Side-chain changes in an antibody Fv designed against an Ammoniphilus DUF2797 domain-containing protein

The target is a DUF2797 domain-containing protein from Ammoniphilus.

Target sequence: MGALSQEQLMERCVAGERIVRCPNCQRVNVGQVAPKYFYCSDCFIEMKLGKTIEFFELDENGELACLNDIFYS

Starting Fv, with heavy chain (HC) and light chain (LC) each numbered sequentially: VH: EVQLLESGGGLVQPGGSLRLSCAASGFTFSKYAMSWVRQAPGKGLELVSDIRIKAFNYATYYSDSVKDRFTISRDDSKNTLYLQMNSLRAEDTAVYYCTVRRNDRLEYWGQGTLVTVSS VL: DIQLTQSPSSLSASVGDRVTITCRASQSNIDIFYLNLHWYQQKPGKAPKLLIYRAFRLQSGVPSRFSGSGSGTDFTLTISSLQPEDFATYYCQHYWGSQYTFGGGTKVEIK

A model of the two together, with the target as the first chain:
């Protein structure tokens, strides 16, 4: 069984209007927390589903800090 | 300023019990998961236990080395984290650190309390 | 189920040296991206402090001579110009699936 490309790994994370698999860990412990917003309980990463996926974590003030530069390098 | 003050360490015989406390201040305690991490003399760091916040039903985790002997708990009204340690063994001898977990990492650490299990 | 192997276990260096410390995850199924790797500094008799998080980002108050890099299973902490206050033990830490795993540590000593 060959290794999946980064694009293939990302594609299997999305089904329709839902993120069903975490792009970081590839596990399915992902829940919807708001319209278009999903959360990976294993990685502590919030994801906003749009034309692309935007990645966030909570900062020390409880506000979202963007992680896109790490994921889309 | 975040402060974490551990207490309750000391000398205890094998098979004995101790209860550690960690008094927290300088942050909203109820918003953060908390962990105990230990370090045996001259050794590395080892996760002991972790407890989540009320929104996650105070779910707990224990390393295999302490499971069924140690109990983590928290009292959000007192800003205090606890570790009940039963059936203590010599290999439990370590400095025990109280830590604040933000996301997947341990952002703040106390100065530790020494537990020595020896006859 | 992840083991973290740090190398070297110790090193001796002079003030001003560039120091590189590695952390390797031993997970055999590697379709998992490990942005859950963090670095801690511990000075003798003191508690550890968070140094680098998400493999790459500096914790607030950490000098810019510290940097992190890596991906997959191989991660690196670099000190670009070692200072006297940097002689310490450094630990990597990984979080995955409700458990923390620490590396065995790398002690940085004065030469």
């Amino acid at each position: 069984m060959g290794a999946l490309s980064q694009e293939q790994l990302m594609e299997r994370c999305v089904a329709g209007e839902r993120i069903v698999r975490c792009p970081n860990c590839q596990r399915v412990n992902v829940g919807q927390v708001a319209p278009k917003y999903f959360y990976c309980s294993d990685c502590f990463i919030e994801m906003k589903l749009g034309k692309t996926i935007e990645f966030f974590e909570l900062d020390e003030n409880g506000e979202l800090a963007c992680l896109n530069d790490i994921f889309y390098s | 300023e975040v402060q974490l003050l551990e207490s309750g360490g000391g000398l205890v015989q094998p098979g004995g019990s101790l209860r550690l406390s960690c008094a927290a201040s300088g942050f909203t305690f109820s918003k953060y998961a908390m962990s105990w991490v230990r370090q045996a003399p001259g050794k590395g760091l080892e996760l002991v236990s972790d407890i989540r916040i009320k929104a996650f039903n105070y779910a707990t985790y224990y390393s295999d080395s302490v499971k069924d002997r140690f109990t983590i708990s928290r009292d959000d009204s007192k800003n205090t984290l606890y570790l009940q340690m039963n059936s203590l063994r010599a290999e439990d001898t370590a400095v025990y650190y109280c830590t604040v977990r933000r996301n997947d990492r341990l952002e703040y650490w106390g100065q530790g309390t020494l537990v020595t299990v020896s006859s | 189920d992840i083991q973290l192997t740090q190398s070297p276990s110790s090193l001796s260096a002079s003030v001003g040296d560039r120091v590189t410390i590695t952390c390797r995850a031993s997970q055999s199924n590697i379709d998992i991206f490990y942005l859950n790797l963090h670095w801690y500094q511990q000075k003798p008799g003191k508690a550890p402090k968070l140094l680098i998080y998400r493999a790459f980002r500096l914790q607030s108050g950490v000098p810019s001579r510290f940097s992190g890099s890596g991906s997959g299973t191989d991660f690196t902490l670099t000190i670009s110009s070692l200072q006297p206050e940097d002689f310490a033990t450094y630990y990597c830490q990984h979080y995955w699936g409700s458990q923390y795993t620490f590396g065995g540590g790398t002690k940085v000593e004065i030469k």

All structures and effects on binding described here come from computation, not from experiment.

Round 1 changes LC Trp96 to Ser in CDR-L3, where the indole rests against target Arg27. Given this change, the model expects essentially unaltered binding. The serine hydrogen-bonds to the same arginine, so a small polar contact appears to substitute for a large aromatic one. The starting sequence remains the working design.

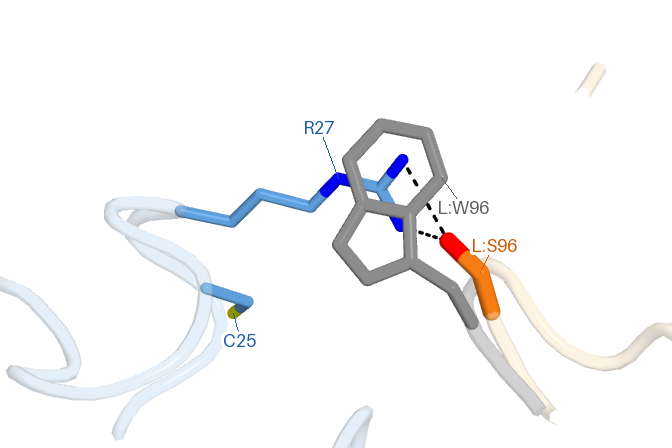
LC Trp96 to Ser beside target Cys25 and Arg27, with the old side chain in gray, the new one in orange and target residues in blue. These views use one predicted model apiece and draw its polar contacts as dashes; the discussion ignores those that don't recur across predictions.

Round 2 changes LC Ile32 to Leu, at a CDR-L1 position that contacts target Cys25. With leucine in place, the complex is predicted to be about as stable as before. The new side chain leaves Cys25 and only grazes target Met1, suggesting that the original contact contributes little. The change is not kept.

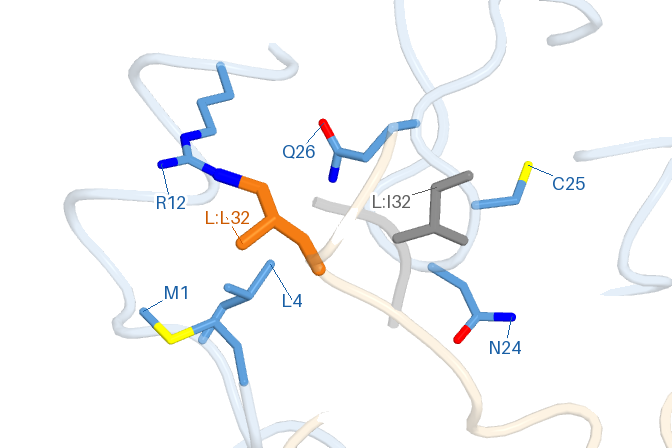
LC Ile32 to Leu, shown with target Met1, Asn24, Cys25 and Gln26.

Round 3 changes LC Arg57 to Pro in CDR-L2. The arginine forms a salt bridge with target Asp69, hydrogen-bonds to the target backbone at Cys66 and lies against target Ile70. Predicted binding stays put. Proline retains only the Ile70 contact, while LC Arg54 gains packing against target Glu57 and Leu67, which may offset the lost polar interactions. The working design keeps its arginine.

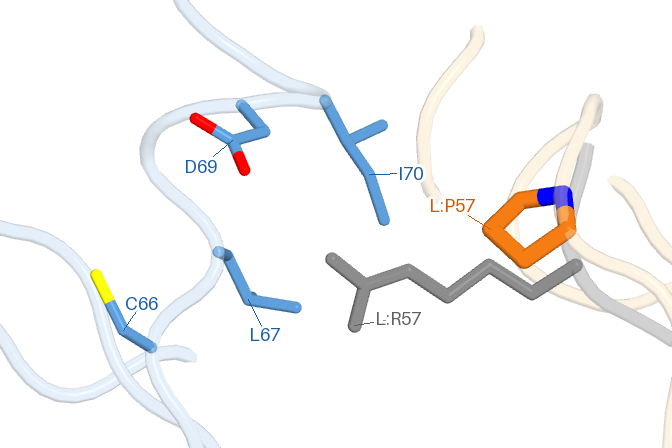
LC Arg57 to Pro, shown with target Cys66, Leu67, Asp69 and Ile70.

Round 4 looks at HC Glu107 to Lys, replacing a CDR-H3 carboxylate that sits near the like charge of target Glu60. The change hardly moves predicted binding. Lysine does form a salt bridge with Glu60, but HC Asn103 loses its hydrogen bond to target Glu57, and the gain and loss may cancel. The change is set aside.

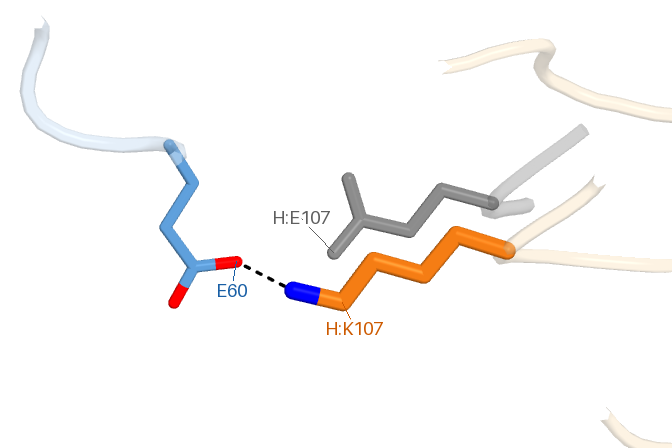
HC Glu107 to Lys beside target Glu60.

Round 5 changes LC Arg54 to Trp. This CDR-L2 arginine hydrogen-bonds to the target backbone at Cys43 and Phe44 and pairs with target Glu57. Given tryptophan, the model expects diminished binding. The indole contacts target Ile45, Leu67, Ile70 and Phe71 and hydrogen-bonds to Glu57, but the salt bridge and backbone bonds disappear, and LC Asn36 loses its hold on Cys43. Added hydrophobic contact apparently cannot replace this polar network, and Arg54 stays.

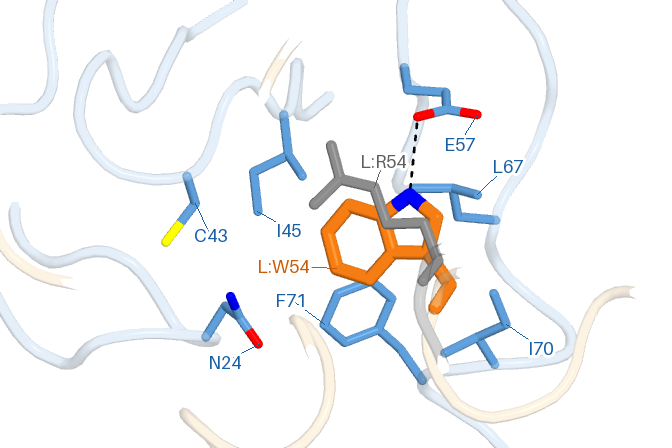
LC Arg54 to Trp among target Cys43, Ile45, Glu57, Leu67, Ile70 and Phe71.

Round 6 combines HC Asp104 to Ser, LC Phe56 to Ser and LC Trp96 to Ser. On the target, the aspartate touches Phe44 and lies near the like-charged Glu57, the phenylalanine meets Ile70, and the tryptophan meets Arg27. Assuming the binder acquires all three serines, the complex is predicted to be more stable, and this variant becomes the working design.

HC Ser104 keeps the Phe44 contact without the charge, LC Ser56 only brushes Ile70, and LC Ser96 again bonds to Arg27. Hydrogen bonds from HC Tyr32, HC Asn103 and LC Asn36 to the target are lost. Relief of repulsion near Glu57 is a plausible explanation, but the credit cannot be assigned, since only Ser96 has been tried alone, with no clear effect.

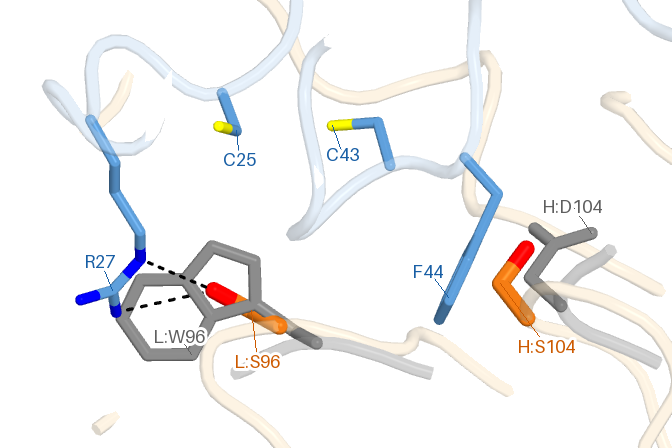
LC Trp96 to Ser and HC Asp104 to Ser, shown with target Cys25, Arg27, Cys43 and Phe44.

Round 7 changes LC Asn36 to Phe in CDR-L1, where the asparagine now rests on target Cys43. Predicted binding goes down sharply. The model finds no reliable placement for the Fv, so new contacts cannot be described. The ring may be too large or too nonpolar for this site, and the change is dropped.

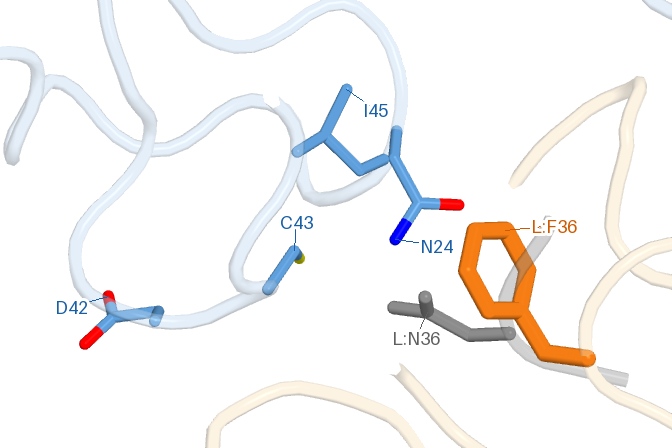
LC Asn36 to Phe, shown with target Asn24, Asp42, Cys43 and Ile45.

Round 8 examines LC Phe33 to Ala, removing a CDR-L1 ring that by now only skims target Asn24. The change improves predicted binding and is carried forward. Alanine fits against target Asn24 and Cys25, LC Asn36 recovers its hydrogen bond to Asn24, and LC Arg54 reaches target Ile70, although LC Tyr34 loses contact with that residue. The smaller side chain probably lets the two loops settle together.

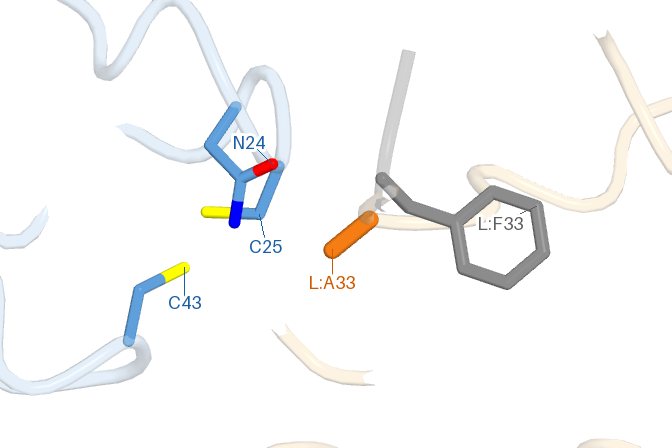
LC Phe33 to Ala beside target Asn24, Cys25 and Cys43.

Round 9 changes LC Ala33, seated against target Asn24 and Cys25, to Tyr. Given this change, the model expects weaker binding. Tyrosine makes only glancing contact with target Asn24 and Arg27, and the interactions just gained by LC Asn36 and LC Arg54 vanish. Both aromatic residues fare worse than alanine, which points to limited room here. Ala33 is retained.

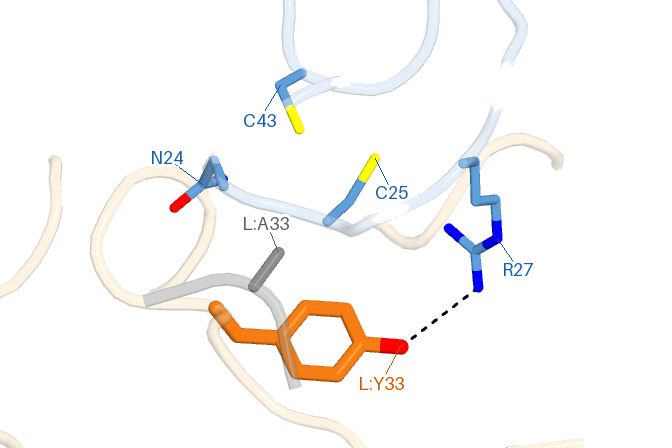
LC Ala33 to Tyr, shown with target Asn24, Cys25, Arg27 and Cys43.

Round 10 changes LC Asn36 to Leu, replacing an amide that hydrogen-bonds to target Asn24 and touches target Cys43. With leucine, the complex is predicted to be far less stable, and no dependable binding geometry emerges. Leucine is close to asparagine in size, so bulk alone is unlikely to explain both this result and that for phenylalanine. The site more probably needs a polar group, and Asn36 stays.

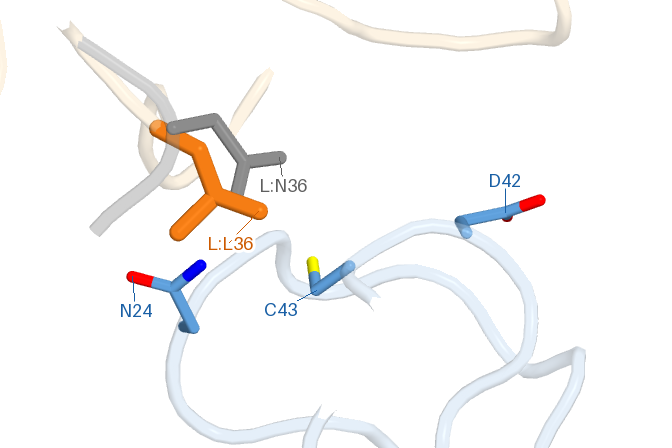
LC Asn36 to Leu, overlaid on the earlier design's pose with target Asn24, Asp42 and Cys43.

Round 11 changes HC Arg105 to Glu in CDR-H3, where the arginine forms a salt bridge with target Glu57. Predicted binding falls steeply. The new carboxylate lies near Glu57, and HC Asn103 gives up its contact with target Phe44 while gaining a bond to the target backbone at Leu58. Turning attraction into repulsion is the likely cause, and the change is discarded.

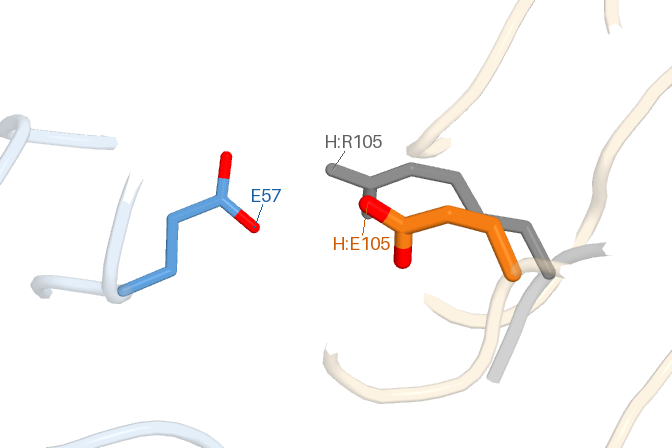
HC Arg105 to Glu beside target Glu57.

Round 12 looks at HC Arg52 to Lys, LC Leu35 to Pro and LC Arg54 to Lys together. HC Arg52, in CDR-H2, scarcely reaches target Phe44. LC Leu35, in CDR-L1, lies against target Asn24, Ile45, Ile70 and Phe71 and bonds to Asn24 through its backbone. LC Arg54 holds target Cys43, Phe44 and Glu57 and touches Leu67 and Ile70. The combination severely impairs predicted binding and is not adopted.

No credible model of the complex results. Proline lacks a backbone NH and constrains the loop, and lysine cannot reproduce arginine's spread of hydrogen bonds, but the separate effects are unresolved.

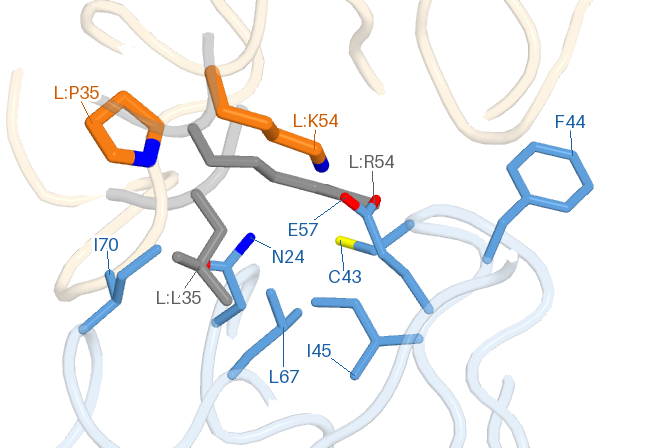
LC Arg54 to Lys and LC Leu35 to Pro, shown with target Asn24, Cys43, Phe44, Ile45, Glu57 and Ile70.

Round 13 changes LC Ser56, in faint contact with target Ile70, to Glu. Given glutamate, the model expects diminished binding, so the serine stays. The longer side chain makes fuller contact with Ile70, and no losses elsewhere account for the result. A carboxylate may simply be poorly suited to this hydrophobic surface.

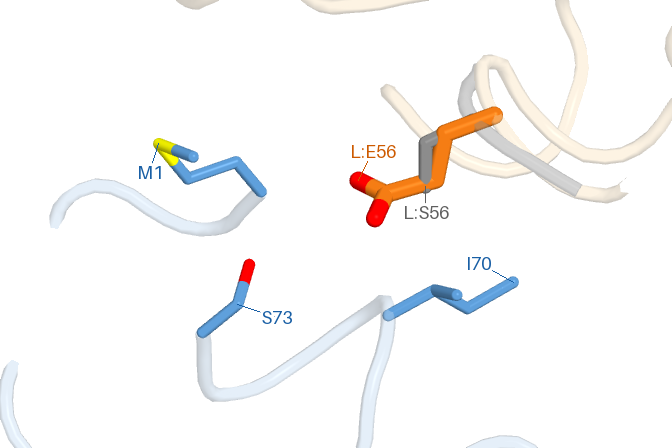
LC Ser56 to Glu, shown with target Met1, Ile70 and Ser73.

Round 14 changes LC Leu35 to Glu, at the position that meets target Asn24, Ile45, Ile70 and Phe71. Assuming the binder acquires this charge, the complex is predicted to be much less stable. Glutamate makes no lasting contact, the Fv shifts on the target, and LC Ala33 and HC Asn103 lose their packing. New contacts from HC Tyr32, Arg52 and Phe56 do not compensate. The leucine probably anchors the Fv in a hydrophobic patch that disfavors charge, and it is retained.

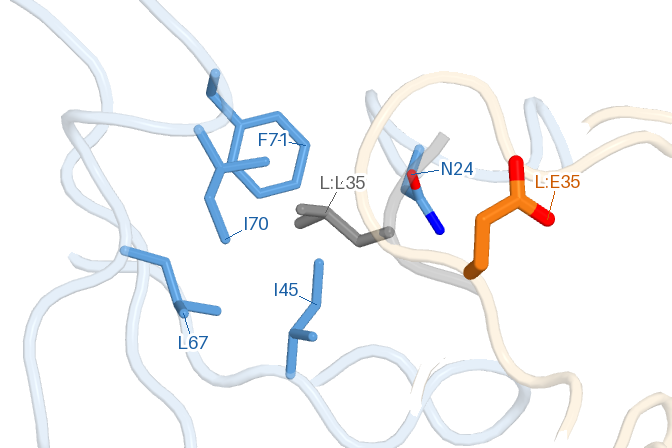
LC Leu35 to Glu among target Asn24, Ile45, Leu67, Ile70 and Phe71.

Round 15 changes LC Ala55 to Ile, at a CDR-L2 position with no consistent target contact. Predicted binding goes up, and the change enters the working design. Isoleucine packs against target Ile70 as LC Arg54 loses that contact, and LC Tyr34 gains a hydrogen bond to the target backbone at Met1 and contact with target Gly2. The branched side chain likely helps by covering hydrophobic surface that alanine cannot reach.

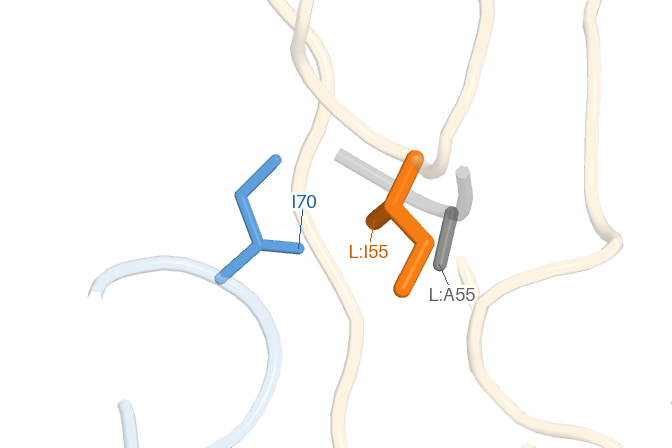
LC Ala55 to Ile beside target Ile70.

Round 16 examines HC Asn103 to Tyr, LC Ile30 to Phe and LC Leu35 to Pro. HC Asn103, in CDR-H3, touches target Phe44 and bonds to target Glu57. LC Ile30, in CDR-L1, has no regular partner, and LC Leu35 occupies the hydrophobic patch beside target Asn24. Together the changes greatly impair predicted binding, leave the Fv without a trustworthy placement and are discarded. Pro35 is suspect because it also appears in round 12, but it is never tested alone.

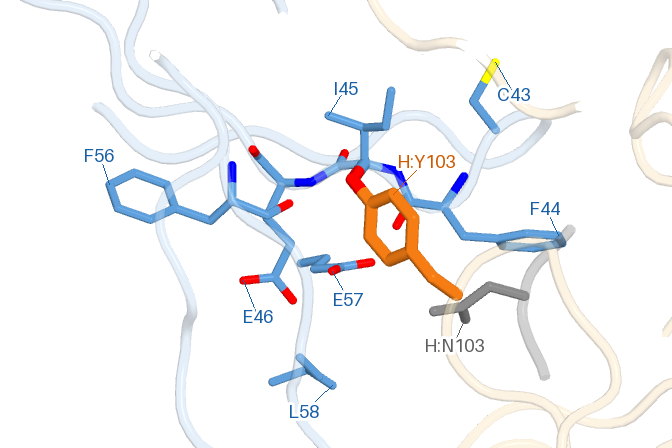
HC Asn103 to Tyr, shown with target Cys43, Phe44, Ile45, Glu57 and Leu58.

The best design is that of round 15, which differs from the start by HC Ser104 and LC Ala33, Ile55, Ser56 and Ser96. It is predicted to bind far better than the starting Fv, with a confidently modelled interface.

Final sequence: VH: EVQLLESGGGLVQPGGSLRLSCAASGFTFSKYAMSWVRQAPGKGLELVSDIRIKAFNYATYYSDSVKDRFTISRDDSKNTLYLQMNSLRAEDTAVYYCTVRRNSRLEYWGQGTLVTVSS VL: DIQLTQSPSSLSASVGDRVTITCRASQSNIDIAYLNLHWYQQKPGKAPKLLIYRISRLQSGVPSRFSGSGSGTDFTLTISSLQPEDFATYYCQHYSGSQYTFGGGTKVEIK

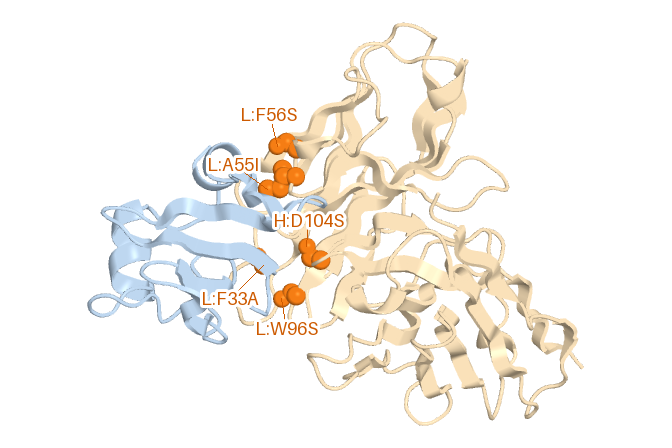
The final complex, with the target in pale blue, the binder in pale orange and side chains that differ from the start as orange spheres.

The predictions favor a binder that pairs hydrophobic coverage with well-placed polar groups. The target patch of Ile45, Ile70 and Phe71 is served by leucine at LC 35, with isoleucine at LC 55 adding contact with Ile70. Target Glu57 favors arginine at HC 105 and at LC 54, the latter also bonding to the target backbone at Cys43 and Phe44. Around target Asn24, Cys25 and Cys43, the preference is for a small residue at LC 33 and the amide of asparagine at LC 36.

The predictions disfavor glutamate at HC 105, LC 35 or LC 56, aromatic rings at LC 33 or LC 54, and nonpolar replacements at LC 36. Proline at LC 35 warrants caution, though the evidence comes only from combined changes. LC 32, LC 57, LC 96 and HC 107 tolerate the substitutions tried, and making or removing a salt bridge to target Glu60 or Asp69 has little predicted effect.